# Designing a nanobody against an HPr family phosphocarrier protein

The target was an HPr family phosphocarrier protein from Lachnospiraceae.

Target sequence: MKKRPKSRKDAENMISLPLKFDEVESVEEFVNMVKRLDYDVDVKIGQCVFDAKSLMSVLMIAGNPDAVVEAHTNDIEAFKKKFKDYLQ

Starting nanobody, numbered sequentially rather than by an antibody scheme: EVQLVESGGGLVQPGGSLRLSCAASGFDFSKSIMSWVRQAPGKGLEWVATIYSLDDSADYVDSVKGRFTISRDNAKKSLYLQMNSLRAEDTAVYYCAKVSLADILGGSRGQGTLVTVSS

Backbone model:
């Protein structure tokens, strides 16, 4: 286990992507897709960070226009392609 | 227009059980995220449980886990809350709610059904 905070190393390599949900039910689809990923995904509003694999957490922030997603992956283009319907 | 009608409330002793029902109309019930929320006398609105539409998985407030079960019957457009091992602190008006982006705790609610848990 690394002694550094999880978010510190990941933040240095992360790109924030603005989230878009057209309806609340799209949050279910998004979270189910994220749960299948081998890597961590966070959702953020400002400095507040939530696990994107938690359906209730994403649901609580889904209506906020400032919500972003950060995928902890080296292949951000694969993430963007797979999740294009949920990104602005 | 969303219509939600709760029923099944009543007076019950501590340790007892009740099953609440909610009849829904005016929207695509099977594709909707649904919740139960409650308001105890003199208190604000408290979220109780949410049932999700894709797999009927559910989340619960910690105080009711293991005692309450949210469920739905899409053919009957009905939402349910099975309440077991009831406690005095469960006394409240219970509301069925359709979740929306504008109000994730329940943008539309019915008139509620009263549950009183008392000796």
């Amino acid at each position: 286990m690394k002694k550094r905070p999880k978010s510190r190393k990941d933040a240095e390599n992360m790109i924030s992507l603005p989230l878009k949900f057209d309806e609340v039910e799209s949050v279910e689809e998004f979270v189910n897709m994220v749960k299948r990923l081998d890597y961590d995904v966070d959702v953020k509003i400002g400095q507040c960070v939530f696990d994107a694999k938690s359906l209730m957490s994403v649901l609580m922030i889904a209506g906020n226009p400032d919500a972003v997603v950060e995928a902890h992956t080296n292949d951000i283009e694969a993430f963007k392609k797979k999740f294009k319907d949920y990104l602005q | 227009e969303v219509q939600l009608v709760e029923s099944g409330g009543g007076l019950v002793q501590p340790g007892g059980s009740l099953r609440l029902s909610c009849a829904a109309s005016g929207f695509d019930f099977s594709k909707s995220i649904m919740s139960w929320v409650r308001q105890a006398p003199g208190k604000g609105l408290e979220w109780v449980a949410t049932i999700y539409s894709l797999d009927d998985s559910a989340d619960y407030v910690d105080s009711v886990k293991g005692r309450f079960t949210i469920s739905r019957d899409n053919a009957k457009k009905s939402l349910y809350l099975q309440m077991n091992s009831l406690r005095a602190e469960d006394t409240a008006v219970y509301y069925c709610a359709k979740v929306s982006l504008a109000d994730i705790l329940g943008g539309s609610r019915g008139q509620g059904t009263l549950v009183t848990v008392s000796s």

Nothing was measured in the lab: every structure was predicted, and each effect was judged from the computed interface.

Mutant 1. Lys31→Asn, in CDR1, was predicted to be neutral. Either side chain only grazed the target's Glu25, so the lysine's charge probably contributed little. The binder's Leu54 lost its contact with target Glu29 at no apparent cost, and the starting design was retained.

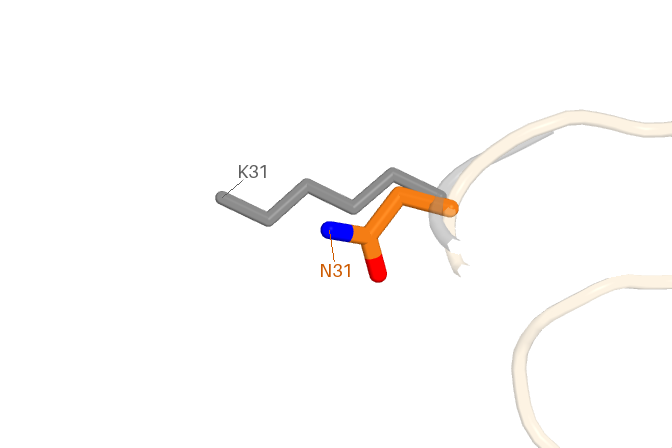
Lys31→Asn, with the old side chain gray and the new one orange; target residues, blue in close-ups, are too distant to appear here. The close-ups each come from a single predicted structure, whose polar contacts are dashed; the text goes by what most predictions agree on, which may be fewer bonds.

Mutant 2. Ser32→Gly + Leu54→Asn was disfavored by the calculation. Ser32 in CDR1 had only brushed target Glu25, whereas Leu54 in CDR2 had rested against the target's helical Glu28 and Glu29, with a backbone hydrogen bond to Glu28. The mutant could not be placed reliably, so lost packing and a looser CDR1 both remained guesses.

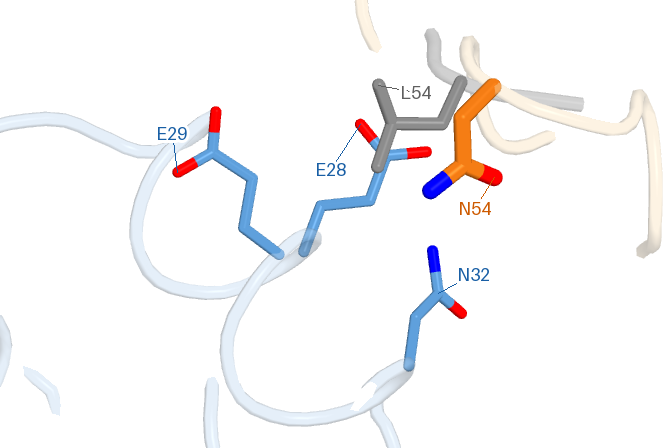
Leu54→Asn beside target Glu28, Glu29 and Asn32.

Mutant 3. Tyr52→Ala, in CDR2, was predicted to be advantageous and became the best design so far. The tyrosine had leaned on target Leu55, while alanine scarcely reached that residue or Glu28. The binder's Ile33 traded target Val24 for Leu55, its Asp55 formed a salt bridge with target Lys35, and its Leu54 left target Glu29. Removing the ring may have let the neighboring residues settle more comfortably.

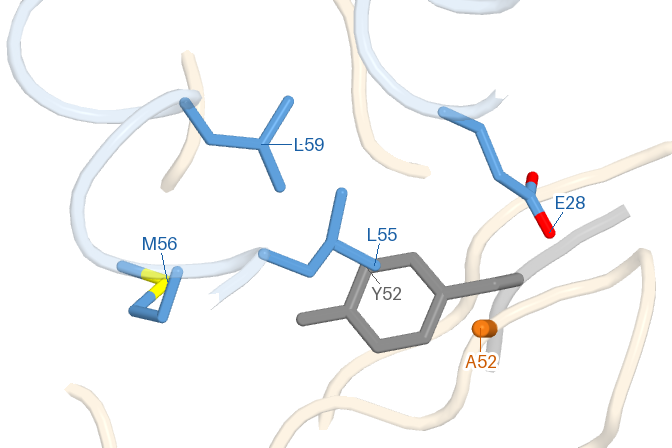
Tyr52→Ala with target Glu28, Leu55, Met56 and Leu59.

Mutant 4. Ala52→Lys was predicted to be severely damaging. No dependable model of the complex emerged, leaving no new contacts to inspect. A long, charged side chain plausibly fitted poorly where alanine had sat beside the target's hydrophobic Leu55, even with Glu28 nearby.

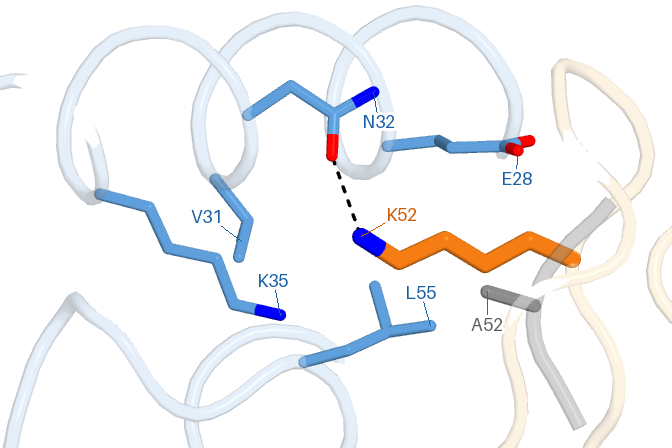
Ala52→Lys among target Glu28, Val31, Asn32, Lys35 and Leu55.

Mutant 5. Ser100→Thr + Ile104→Pro, both in CDR3, was favored by the calculation, and the pair was carried forward. Threonine just reached target Val24, where serine had made no consistent contact, and proline covered target Leu59 and Met60 as isoleucine had. In CDR2, Ala52 and Leu54 gained packing against target Glu28 and Glu29, respectively. However, the salt bridge to target Lys35 disappeared, binder Asp59 left target Met56, and framework Lys65 approached the target's like-charged Lys2. A stiffer CDR3 might explain the net gain, but neither edit was tested alone.

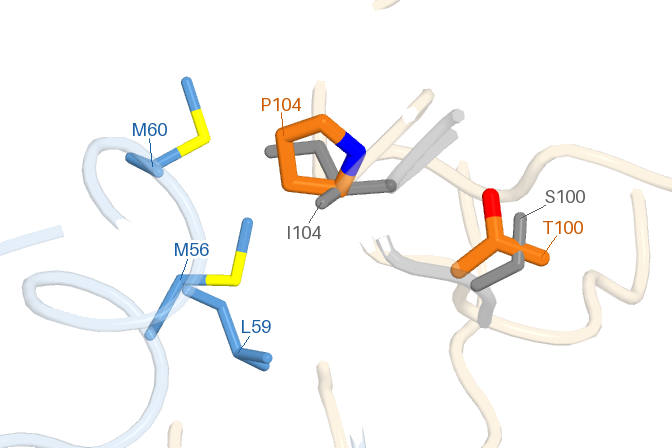
Ser100→Thr + Ile104→Pro with target Met56, Leu59 and Met60.

Mutant 6. Ala52→Arg was strongly disfavored. Alanine had packed only against target Glu28; arginine also reached Leu55 and hydrogen-bonded to Asn32 and the Glu28 backbone. Yet it brought a positive charge close to the target's Lys35. Repulsion and crowding probably outweighed the added contacts, which would also fit the result with lysine.

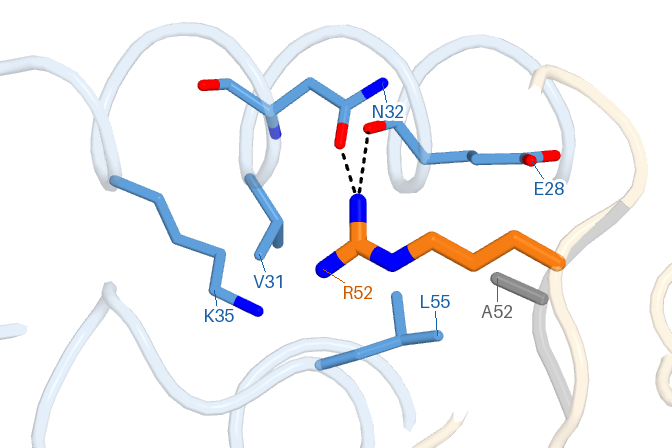
Ala52→Arg among target Glu28, Val31, Asn32, Lys35 and Leu55.

Mutant 7. Leu54→Lys was predicted to be tolerated, without displacing the best design so far. Lysine preserved the backbone hydrogen bond and packing with target Glu28, gave up Glu29 and formed a salt bridge with Glu25, while contacts elsewhere shifted both ways. Its flexible stem and positive tip apparently suited this acidic helix about as well as leucine did.

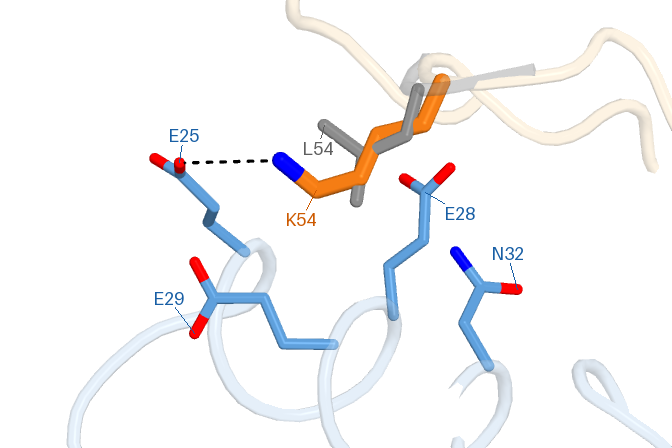
Leu54→Lys beside target Glu25, Glu28, Glu29 and Asn32.

Mutant 8. Leu54→Tyr was predicted to be damaging. The interactions with target Glu28 survived, but the ring lay against Asn32 instead of Glu29. Binder Asp59 gained packing and a hydrogen bond to the backbone of target Met56, evidently without compensating. Lysine had also left Glu29, so the ring's bulk or its lack of an offsetting salt bridge seemed the likelier problem.

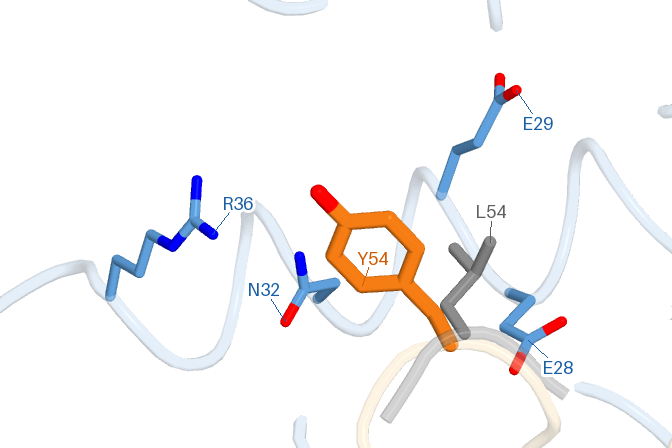
Leu54→Tyr beside target Glu28, Glu29, Asn32 and Arg36.

Mutant 9. Ile33→His + Pro104→Gly was heavily disfavored by the calculation. Ile33 in CDR1 had contacted target Glu28 and Leu59, and Pro104 had covered target Leu59 and Met60; the mutant's position on the target was too uncertain to interpret. Both edits removed hydrophobic surface facing the same leucine, and glycine may also have loosened CDR3, but their effects could not be separated.

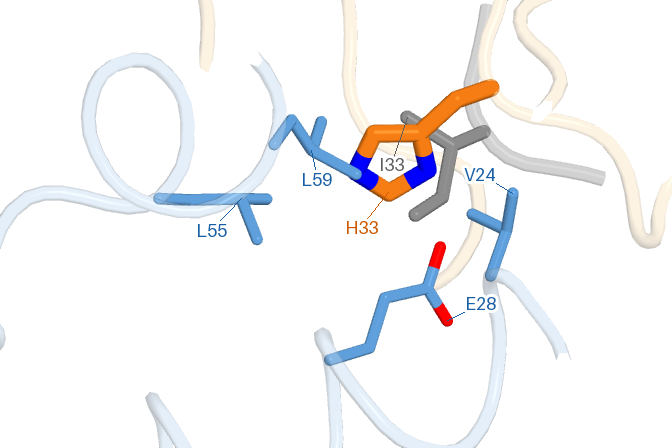
Ile33→His with target Val24, Glu28, Leu55 and Leu59.

Mutant 10. Leu101→Trp, in CDR3, was predicted to be highly damaging. Leucine had nestled among target Phe21, Glu23, Val24 and Ala62. Tryptophan kept all of these and added Gly63, so the contacts alone did not explain the drop. The indole may simply have been too large to sit comfortably there.

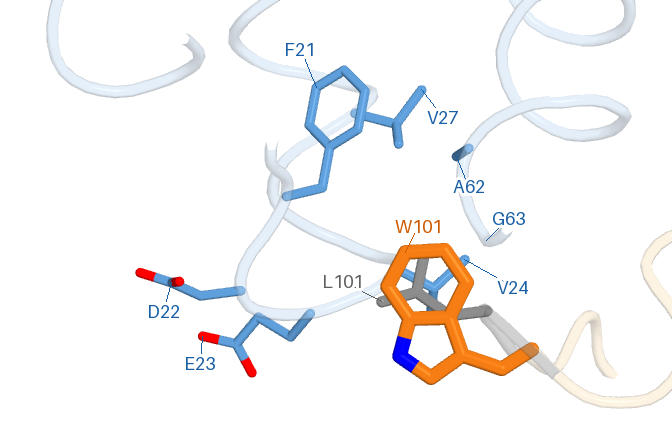
Leu101→Trp among target Phe21, Glu23, Val24, Ala62 and Gly63.

Mutant 11. Ala52→Gly made essentially no difference to the calculation, and alanine stayed. Packing against target Glu28 dwindled to a glancing contact with it and Leu55, while binder Asp59 gained packing and a hydrogen bond with target Met56. Position 52 therefore seemed to call for smallness more than for any particular contact.

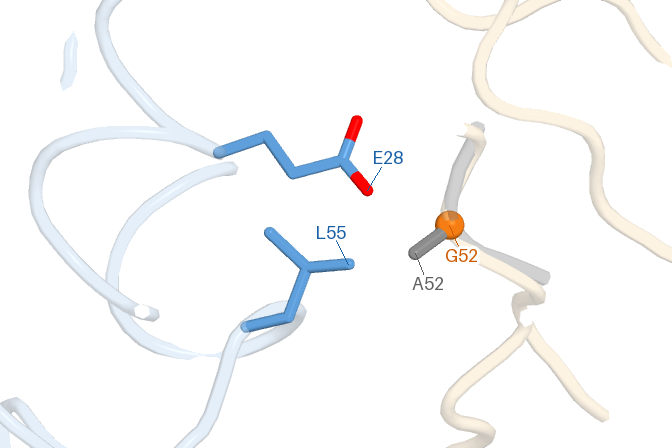
Ala52→Gly near target Glu28 and Leu55.

Mutant 12. Ile33→Val was favored by the calculation and joined the best design so far. Valine held on to target Glu28 and exchanged Leu59 for Val24. Binder Leu54 now also reached target Glu25, and binder Asp55 no longer sat near the like-charged target Glu28. The binder's Ala52 and Leu101 lost packing with target Glu28 and Ala62, respectively. The shorter branched side chain may have seated CDR1 and CDR2 better along the acidic helix.

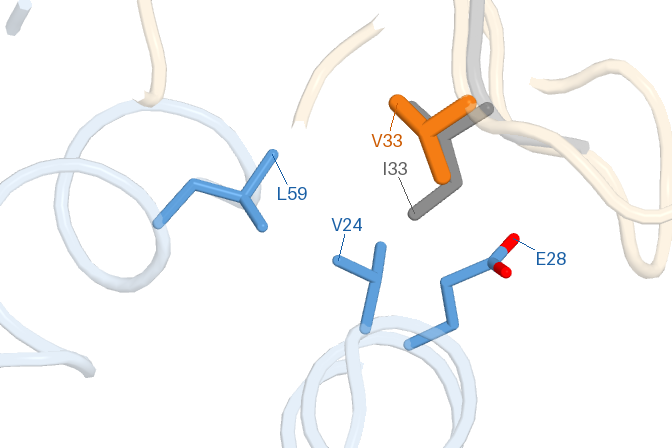
Ile33→Val with target Val24, Glu28 and Leu59.

Mutant 13. Leu54→Ile + Asp59→Ala, both in CDR2, was predicted to be damaging. Isoleucine maintained the contacts with target Glu28 and Glu29 but missed Glu25. Alanine could not make the aspartate's hydrogen bond to target Ser54 and only skimmed Met56. Either loss, or both, could have been responsible.

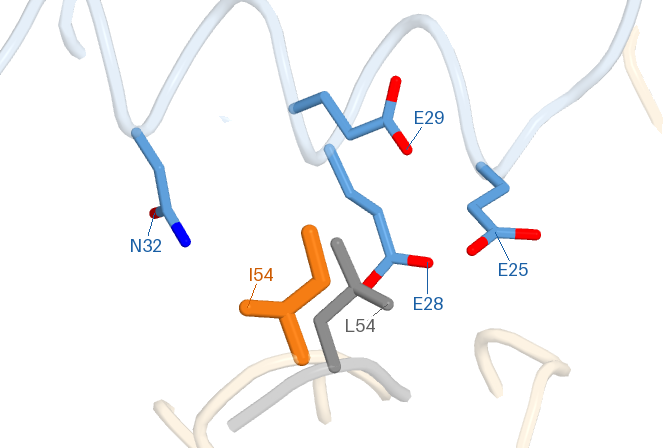
Leu54→Ile beside target Glu25, Glu28, Glu29 and Asn32.

Mutant 14. Leu54→Tyr, now in the Val33 background, was again disfavored. The backbone hydrogen bond to target Glu28 persisted, but the side chain abandoned Glu25, Glu28 and Glu29 for Asn32. A new contact between binder Leu101 and target Asp22 did not rescue it. The repeated shift suggested that a rigid ring could not follow this helix as leucine did.

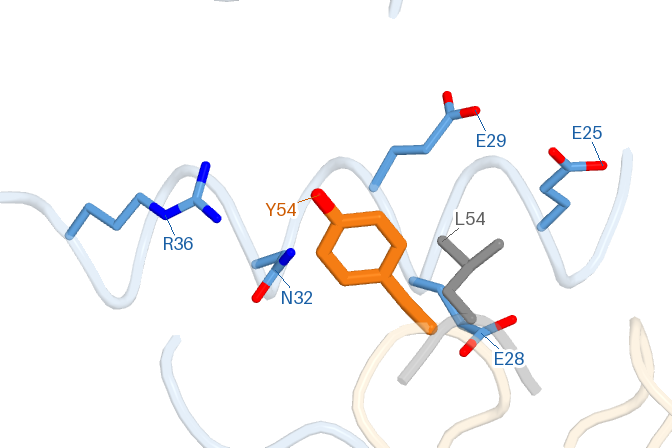
Leu54→Tyr with target Glu25, Glu28, Glu29, Asn32 and Arg36.

Mutant 15. For Leu101→Tyr + Pro104→Leu, the predicted damage was large. Tyrosine kept target Glu23 and Val24, added Phe21, Ala62 and Gly63, and hydrogen-bonded to the backbones of Phe21 and Ala62. Leu104 covered target Leu59 and Met60 just as proline had, while binder Leu54 lost target Glu25. These contacts hardly accounted for such a fall. Excess bulk at 101 would match the tryptophan result, although losing proline's rigidity could also have mattered.

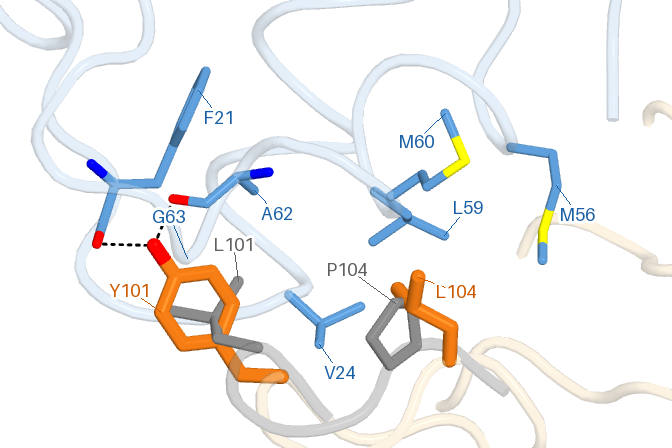
Leu101→Tyr + Pro104→Leu with target Phe21, Val24, Leu59, Met60, Ala62 and Gly63.

Mutant 16. Thr50→Phe, in CDR2, was strongly disfavored by the calculation. Threonine had sat at the edge of contact with target Leu55, Met56 and Leu59, and phenylalanine pressed directly against Leu55 and Met56. Although chemically suited to this hydrophobic patch, the ring may have acted as a wedge where there was little spare room.

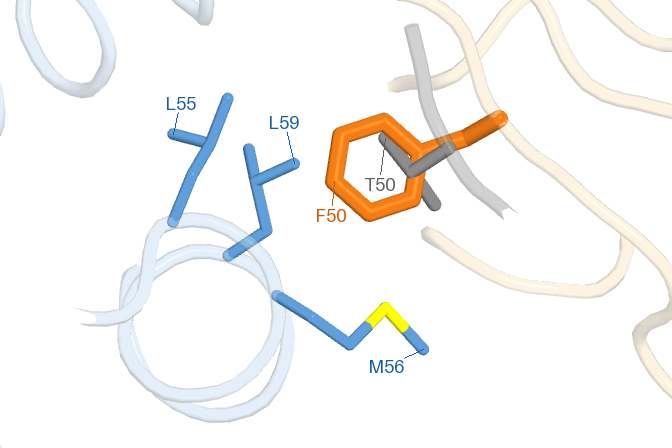
Thr50→Phe facing target Leu55, Met56 and Leu59.

The best design overall was mutant 12, which carried Ile33→Val + Tyr52→Ala + Ser100→Thr + Ile104→Pro. The calculation favored it greatly over the start and modelled its interface with confidence.

Final sequence: EVQLVESGGGLVQPGGSLRLSCAASGFDFSKSVMSWVRQAPGKGLEWVATIASLDDSADYVDSVKGRFTISRDNAKKSLYLQMNSLRAEDTAVYYCAKVTLADPLGGSRGQGTLVTVSS

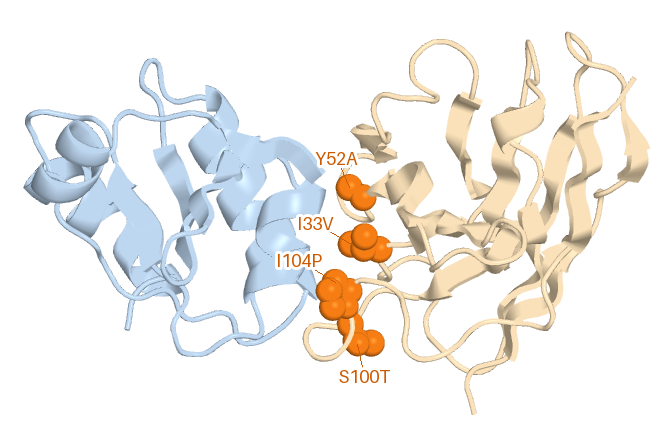
The whole final complex, with the target pale blue, the binder pale orange and the side chains that differ from the start as orange spheres.

Taken together, the predictions favored a binder that met two target surfaces with modestly sized side chains. Along the target's acidic helix, binder Val33 packed against Val24 and Glu28, binder Ser53 hydrogen-bonded to Glu28, and binder Leu54 lay across Glu25, Glu28 and Glu29 with its backbone also bonded to Glu28. Position 33 did best with a small branched hydrophobic residue, 54 with leucine or lysine, and 52 with alanine or glycine.

On the target's hydrophobic helix, Met56 was covered by framework Trp47, and Leu59 and Met60 by Val99, Pro104 and Leu105 of CDR3, while binder Asp59 hydrogen-bonded to the adjoining target Ser54. Binder Leu101 supplied aliphatic packing against target Glu23 and Val24. The binder's Thr100 and Pro104 were supported only as a pair. The predictions argued against aromatic rings at binder positions 50, 52, 54 and 101, and against long, positively charged residues at 52, even when those side chains made additional contacts.